# A nanobody against a Scytonema SH3 domain-containing protein

The target is an SH3 domain-containing protein from an unclassified Scytonema.

Target sequence: MLGCPQYDTWYVFKNHVDIQPETSGSIAEVLVINAPSGLNVREQADTSARELGKIPNGSKVYVYGEGKDNDGLRWIQVKSNNWVASNGWVATEYLKILSVR

Starting nanobody, numbered sequentially like the target: QVQLQESGGGLVQPGGSLRLSCAASGLVDRIAAMGWFRQAPGKEREFVAMIEIQFGSTDYADSVKGRFTISRDNGKNTVYLQMDSLKPEDTAVYYCAASLTWTSHRRREEYYDSWGQGTQVTVSS

All structures and effects described here are computed predictions, and none has been confirmed by experiment.

## CDR3 and the target around G72 and R74

The first variant is S104G/H105M, in the binder's CDR3. S104 hydrogen-bonds to the backbone of target G72 and rests against L73, while H105 only grazes target G72 and E93. Following these substitutions, the target is predicted to be bound far more weakly than by the starting design, which remains the working design. No reliable binding arrangement emerges. Glycine removes the serine hydroxyl and makes a loop more flexible, either of which could contribute.

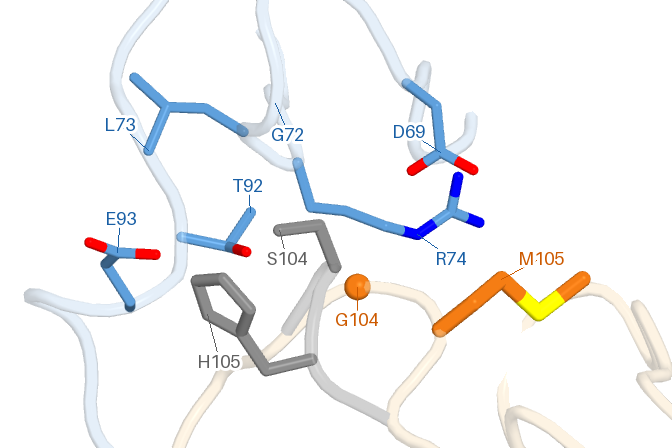
S104G/H105M laid onto the earlier pose near target G72, L73 and E93, with old side chains gray, new ones orange and target residues blue. Here and below, any dashes link polar atoms that lie close in one sampled model; only those that persist from model to model count as bonds in the text.

R30H/S104R changes the same serine along with R30 in CDR1, which lies against target I97 and L98 and hydrogen-bonds to the L98 backbone. The modeled complex suggests that this pair greatly loosens binding. H30 hardly reaches I97 and L98, and R104 leans on target G72 and L73 without the hydrogen bond. Binder L100 also loses its contacts with target K96 and I97, and binder T101 leaves target E93. Giving up hydrogen bonds in both loops is a plausible cause.

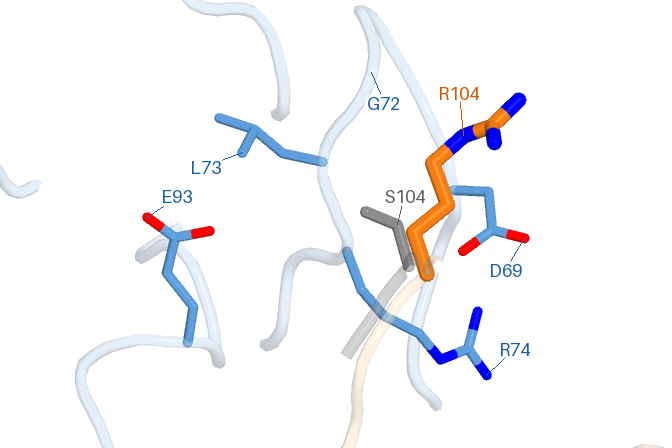
S104R beside target D69, G72, L73 and R74.

E52W/R106D alters the binder's salt bridges. E52 in CDR2 pairs with target R74, and R106 in CDR3 pairs with target D69 while sitting close to the like-charged R74. When introduced into this binder, the pair is predicted to impair binding severely, leaving the placement uncertain. Tryptophan cannot supply the negative charge that complements R74, and aspartate would probably repel D69.

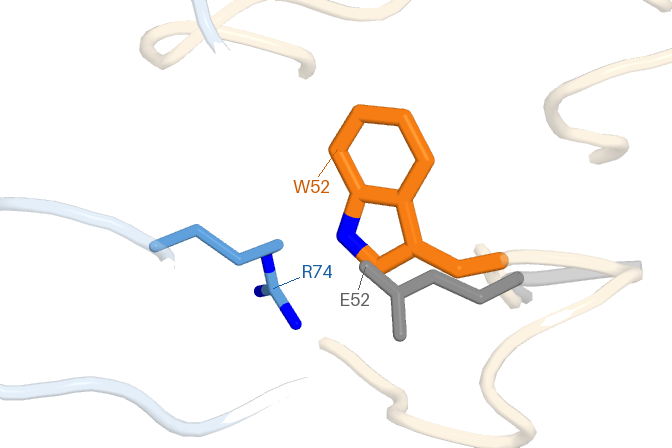
E52W beside target R74.

In R30S/S57D/S104L, binder R30 and S104 reach the target backbone at L98 and G72 respectively, and S57 in CDR2 just brushes target R74. Under these substitutions, predicted affinity falls steeply, and no dependable complex forms. An aspartate near R74 looks attractive, but any benefit may be outweighed: serine has little of arginine's reach, and leucine's side chain cannot hydrogen-bond.

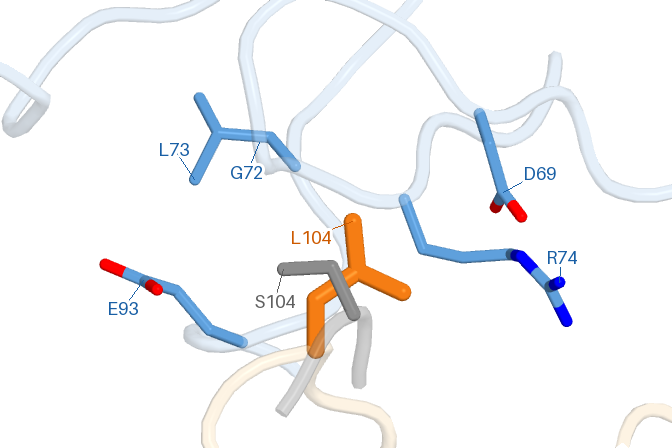
S104L near target D69, G72 and L73.

## CDR2 and the surface around target I27 and I76

R30S/F55G shortens binder R30, the partner of target I97 and L98, and F55, whose CDR2 ring lies on target I27, E66, G67 and I76. Following this change, binding is expected to be much weaker than in the working design, and the nanobody finds no settled position. Target G67 has no side chain, so a flat ring can approach closely between the isoleucines. Glycine in the binder would presumably leave that surface uncovered.

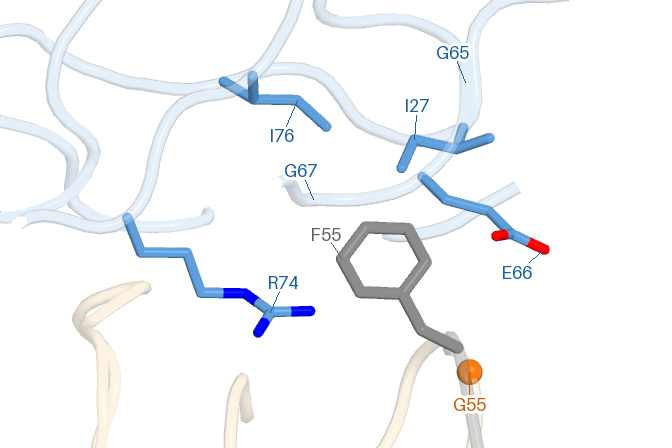
F55G over target I27, E66, G67 and I76.

F55Y/S104V adds a hydroxyl to that ring and removes the one from binder S104, the partner of target G72. The model suggests a major loosening of binding and offers no trustworthy arrangement. Tyrosine's hydroxyl may be awkward to bury here, but valine's inability to make a side-chain hydrogen bond could equally be responsible.

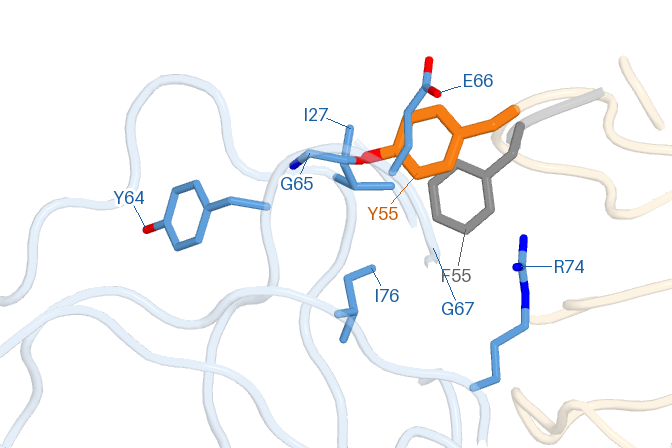
F55Y laid onto the earlier pose near target I27, Y64, E66, G67 and I76.

## CDR3 and CDR2 along target residues 92 to 100

T101W/S104R/R106W enlarges much of CDR3. Binder T101 touches target E93 and hydrogen-bonds to the L95 backbone, while S104 and R106 hold target G72 and D69. In this binder, the combination is predicted to impair binding heavily, with no credible docking. The bulky replacements probably crowd a closely fitted loop, and tryptophan cannot keep the salt bridge to D69.

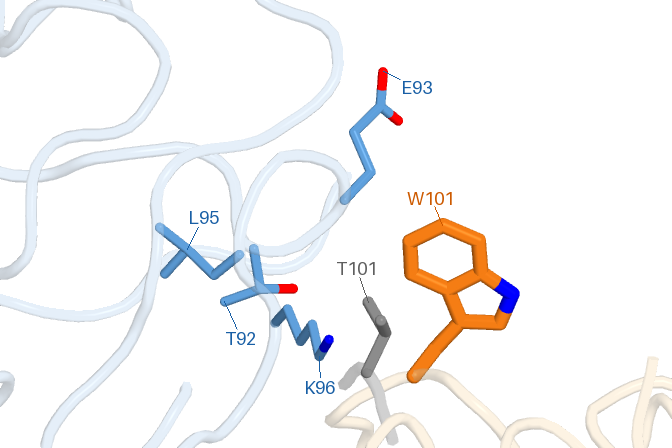
T101W near target T92, E93, L95 and K96.

Q54F/F55Q/R106H swaps neighboring CDR2 residues and shortens the arginine paired with target D69. Binder Q54 rests on target V100, and F55 covers the I27 and I76 surface. Under these substitutions, computed affinity drops sharply and the binding mode is unresolved. A ring moved one position along need not reach the same patch, and a mostly neutral histidine is a poor charge partner for aspartate.

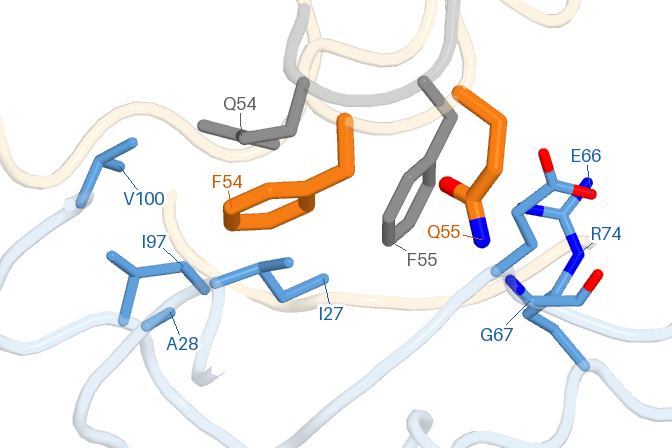
Q54F/F55Q near target I27, E66, G67 and V100.

A32Y/W102I changes A32 in CDR1, which touches target I97, and W102 in CDR3, which nestles among target V30, V63, T92 and I97 and makes a backbone hydrogen bond with T92. Following this pair, the target is predicted to be held much less well, with no convincing complex. Isoleucine is hydrophobic but probably too small to fill the tryptophan's pocket, while tyrosine may not fit where alanine sits.

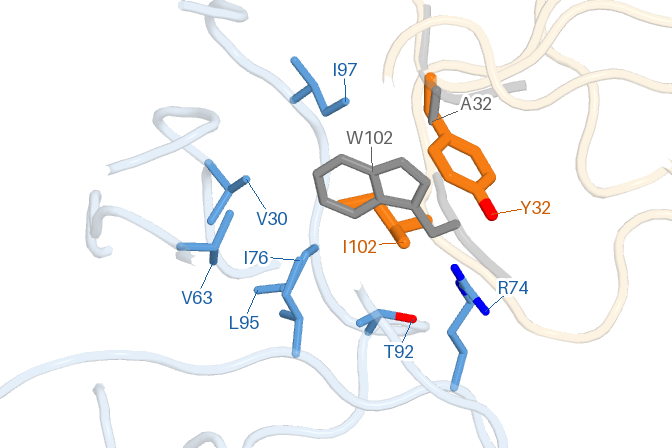
A32Y/W102I near target V30, V63, T92 and I97.

## CDR1 and the target's terminal strand

D29M/T101I replaces binder D29, whose backbone hydrogen-bonds to that of target V100, and T101, the partner of target E93 and L95. Modeling suggests that binding loosens greatly, and the nanobody cannot be placed reliably. Methionine retains the backbone groups, so the D29 contact does not itself explain this. The missing threonine hydroxyl or an altered CDR1 shape might.

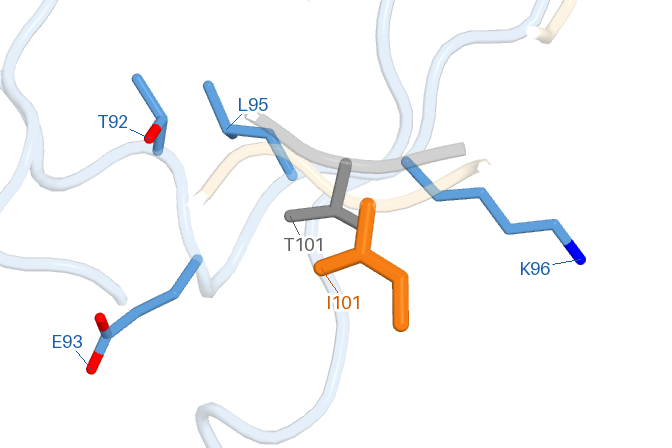
T101I laid onto the earlier pose near target T92, E93, L95 and K96.

R30W/T101I repeats that threonine substitution and puts a rigid ring in place of the arginine lying along target I97 and L98. Introduced together, they are predicted to impair binding badly, again without a clear arrangement. T101I is common to this variant and the previous one, which makes it a suspect, although each has another substitution that could be at fault.

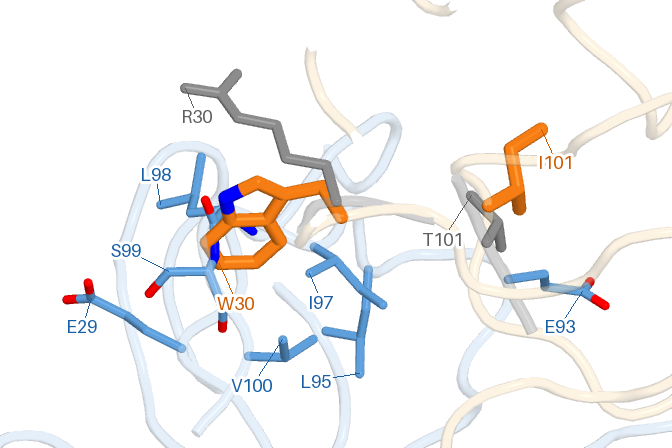
R30W/T101I laid onto the earlier pose near target E93, L95, I97 and L98.

## The hydrophobic contacts of CDR2 and CDR3

F55R/L100F changes the binder's ring over target I27 and I76, together with binder L100, which touches target K96 and shares a backbone hydrogen bond with I97. Under this pair, predicted affinity moves far downward and no stable placement is found. Although target E66 is nearby, arginine would bring its charge close to target R74 and onto a partly hydrophobic surface, probably a poor trade.

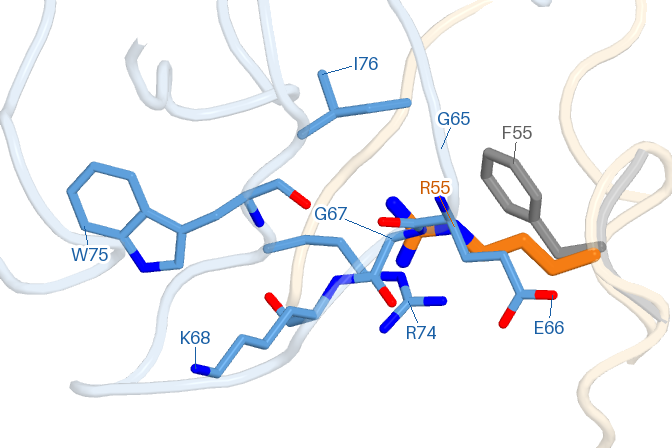
F55R laid onto the earlier pose near target E66, G67, R74 and I76.

S57V/L100Y/W102F alters binder S57 at the edge of target R74, L100 beside target K96 and I97, and W102 in the pocket lined by target V30 and V63. Following these substitutions, binding is expected to be far weaker, and the modeled position is doubtful. Phenylalanine may underfill the pocket despite being aromatic, and a ring at binder position 100 may disturb the loop.

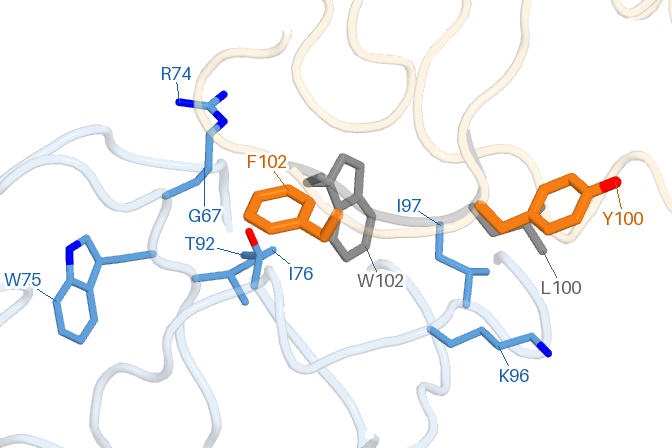
L100Y/W102F laid onto the earlier pose near target I76, T92, K96 and I97.

R30L/F55Q/W102M changes a contact in every CDR: R30 against target I97 and L98, F55 on target I27 and I76, and W102 in its pocket. The prediction is a drastic loosening of binding, with no well-defined complex. Flexible glutamine and methionine probably cannot replace the broad, rigid surfaces of the rings, and leucine lacks arginine's polar tip.

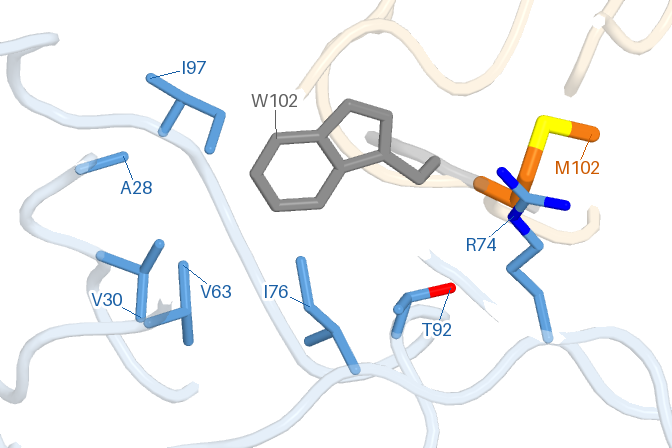
W102M near target V30, V63, T92 and I97.

## The CDR2 and CDR3 tips on either side of target R74

In Q54I/H105Y/R106N, binder Q54 starts against target V100, H105 skims target G72 and E93, and R106 pairs with target D69. Placed in this binder, the substitutions are predicted to impair binding strongly, and the docking is unreliable. Isoleucine seems a reasonable neighbor for valine, but asparagine gives up the D69 salt bridge. That loss is shared by every replacement of R106 so far, though none is tested alone.

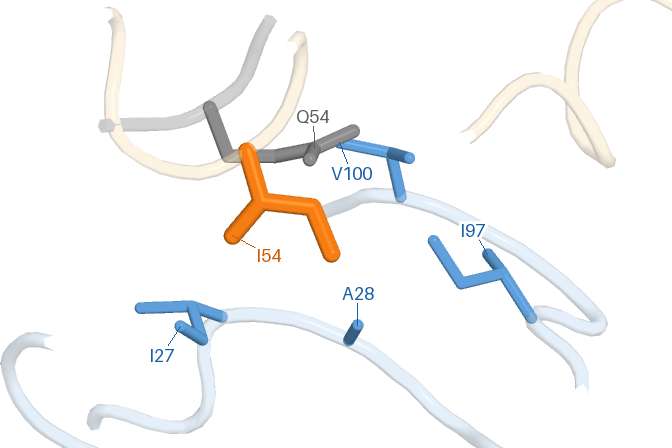
Q54I near target I27, A28, I97 and V100.

F55W/T103A changes the binder's ring on target I27, E66, G67 and I76, plus T103, a CDR3 residue in only faint contact with target R74 and T92. Under this pair, predicted affinity moves upward, and the variant becomes the working design. W55 covers the same target residues, and A103 remains marginal. Binder R106 now lies against target R74, while binder L100 loses its K96 contact and I97 hydrogen bond, and T101 leaves target E93.

The larger ring may cover the patch more fully, or alanine may let CDR3 settle differently, and the two effects cannot be separated. The same L100 and T101 contacts disappear with R30H/S104R, so their loss alone is unlikely to explain that earlier result.

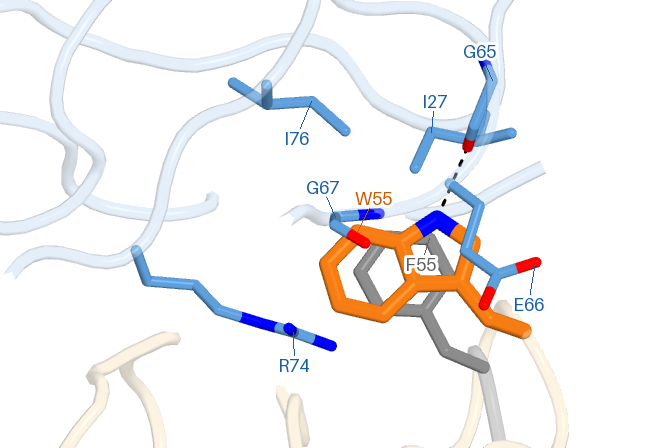
F55W over target I27, E66, G67 and I76.

## CDR1 and CDR3 at the two ends of the interface

D29I/W55Y/S104T is built on the new working design, where binder D29 pairs with the target V100 backbone, W55 covers target I27 and I76, and S104 bonds to target G72. Following these substitutions, the target is predicted to be bound much more weakly, with no secure placement. Threonine keeps a hydroxyl, but its branch may strain the loop. Tyrosine at position 55 is also suspect, having now appeared in two poorly performing variants.

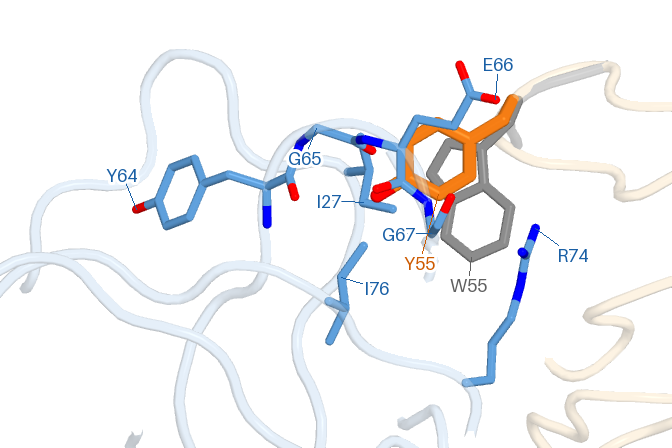
W55Y laid onto the earlier pose near target I27, Y64, E66, G67 and I76.

D29S/L100R/S104D changes the binder's partners of target V100 and G72, along with L100, now only lightly touching target I97. The model suggests that binding loosens greatly and leaves the complex undetermined. Charge repulsion is a reasonable guess, since D104 would sit near target D69, and R100 could approach target K96.

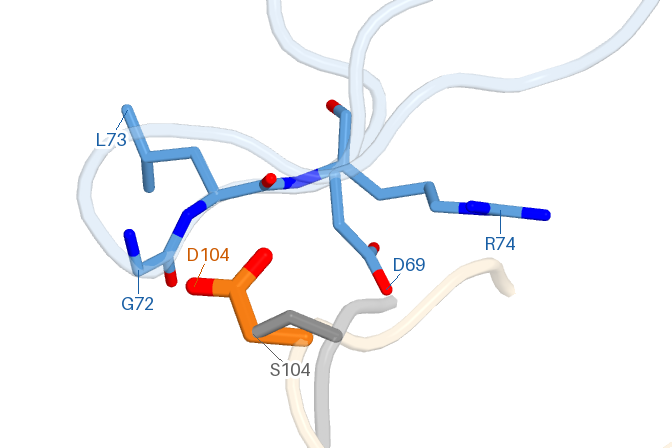
S104D laid onto the earlier pose near target D69, G72, L73 and R74.

R30K/I31M/S104N starts from a binder R30 that now rests on target I97, close to the like-charged K96. Binder I31 grazes target I97 and V100, and S104 still bonds to target G72 and touches L73. When introduced into this binder, the substitutions are predicted to improve binding, and all are carried forward. K30 hydrogen-bonds to the target L98 backbone, and M31 only brushes target V100. N104 hydrogen-bonds to target D69 while lying against G72 and L73, and binder W102 gains contact with target I76.

Asparagine's neutral amide can donate a hydrogen bond to D69, which aspartate normally cannot, and it lacks threonine's branch beside the backbone. Lysine keeps a long, positive side chain while apparently easing the encounter with K96. Either could account for the gain.

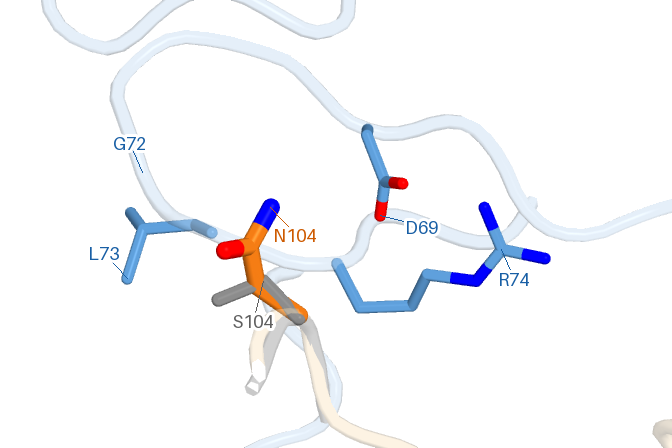
S104N beside target D69, G72, L73 and R74.

## What this target wants from a binder

The best design overall carries R30K/I31M/F55W/T103A/S104N. It is predicted to bind better than the starting nanobody, with a confidently modeled interface.

Final sequence: QVQLQESGGGLVQPGGSLRLSCAASGLVDKMAAMGWFRQAPGKEREFVAMIEIQWGSTDYADSVKGRFTISRDNGKNTVYLQMDSLKPEDTAVYYCAASLTWANHRRREEYYDSWGQGTQVTVSS

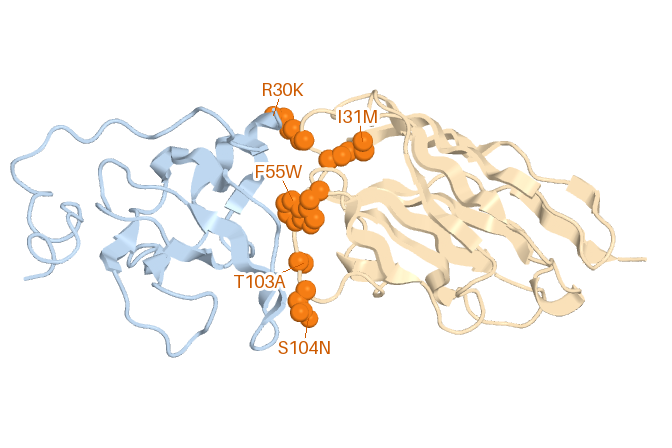
The whole final complex, with the target pale blue, the binder pale orange and side chains that differ from the start as orange spheres.

The predictions favor tryptophans at the hydrophobic center. Binder W102 sits among target I27, A28, V30, V63, I76, T92 and I97, and W55 covers target I27, E66, G67 and I76, with binder Q54 also touching I27. Phenylalanine is workable at position 55.

Around this center, they favor matched polar groups: binder E52 opposite target R74, R106 opposite target D69, and a compact, neutral hydrogen-bond donor, asparagine or serine, at position 104. Along the target's terminal strand, binder D29 pairs backbone to backbone with V100, and a long basic residue at position 30 reaches the L98 backbone.

The predictions argue against shrinking W102, putting glycine, glutamine, arginine or tyrosine at binder position 55, breaking either salt bridge, and placing glycine or a charged, hydrophobic or beta-branched residue at 104. Bulkier replacements at binder positions 100 and 101 also appear only in poor variants. Every variant combines substitutions, so each of these preferences is an inference from the pattern as a whole.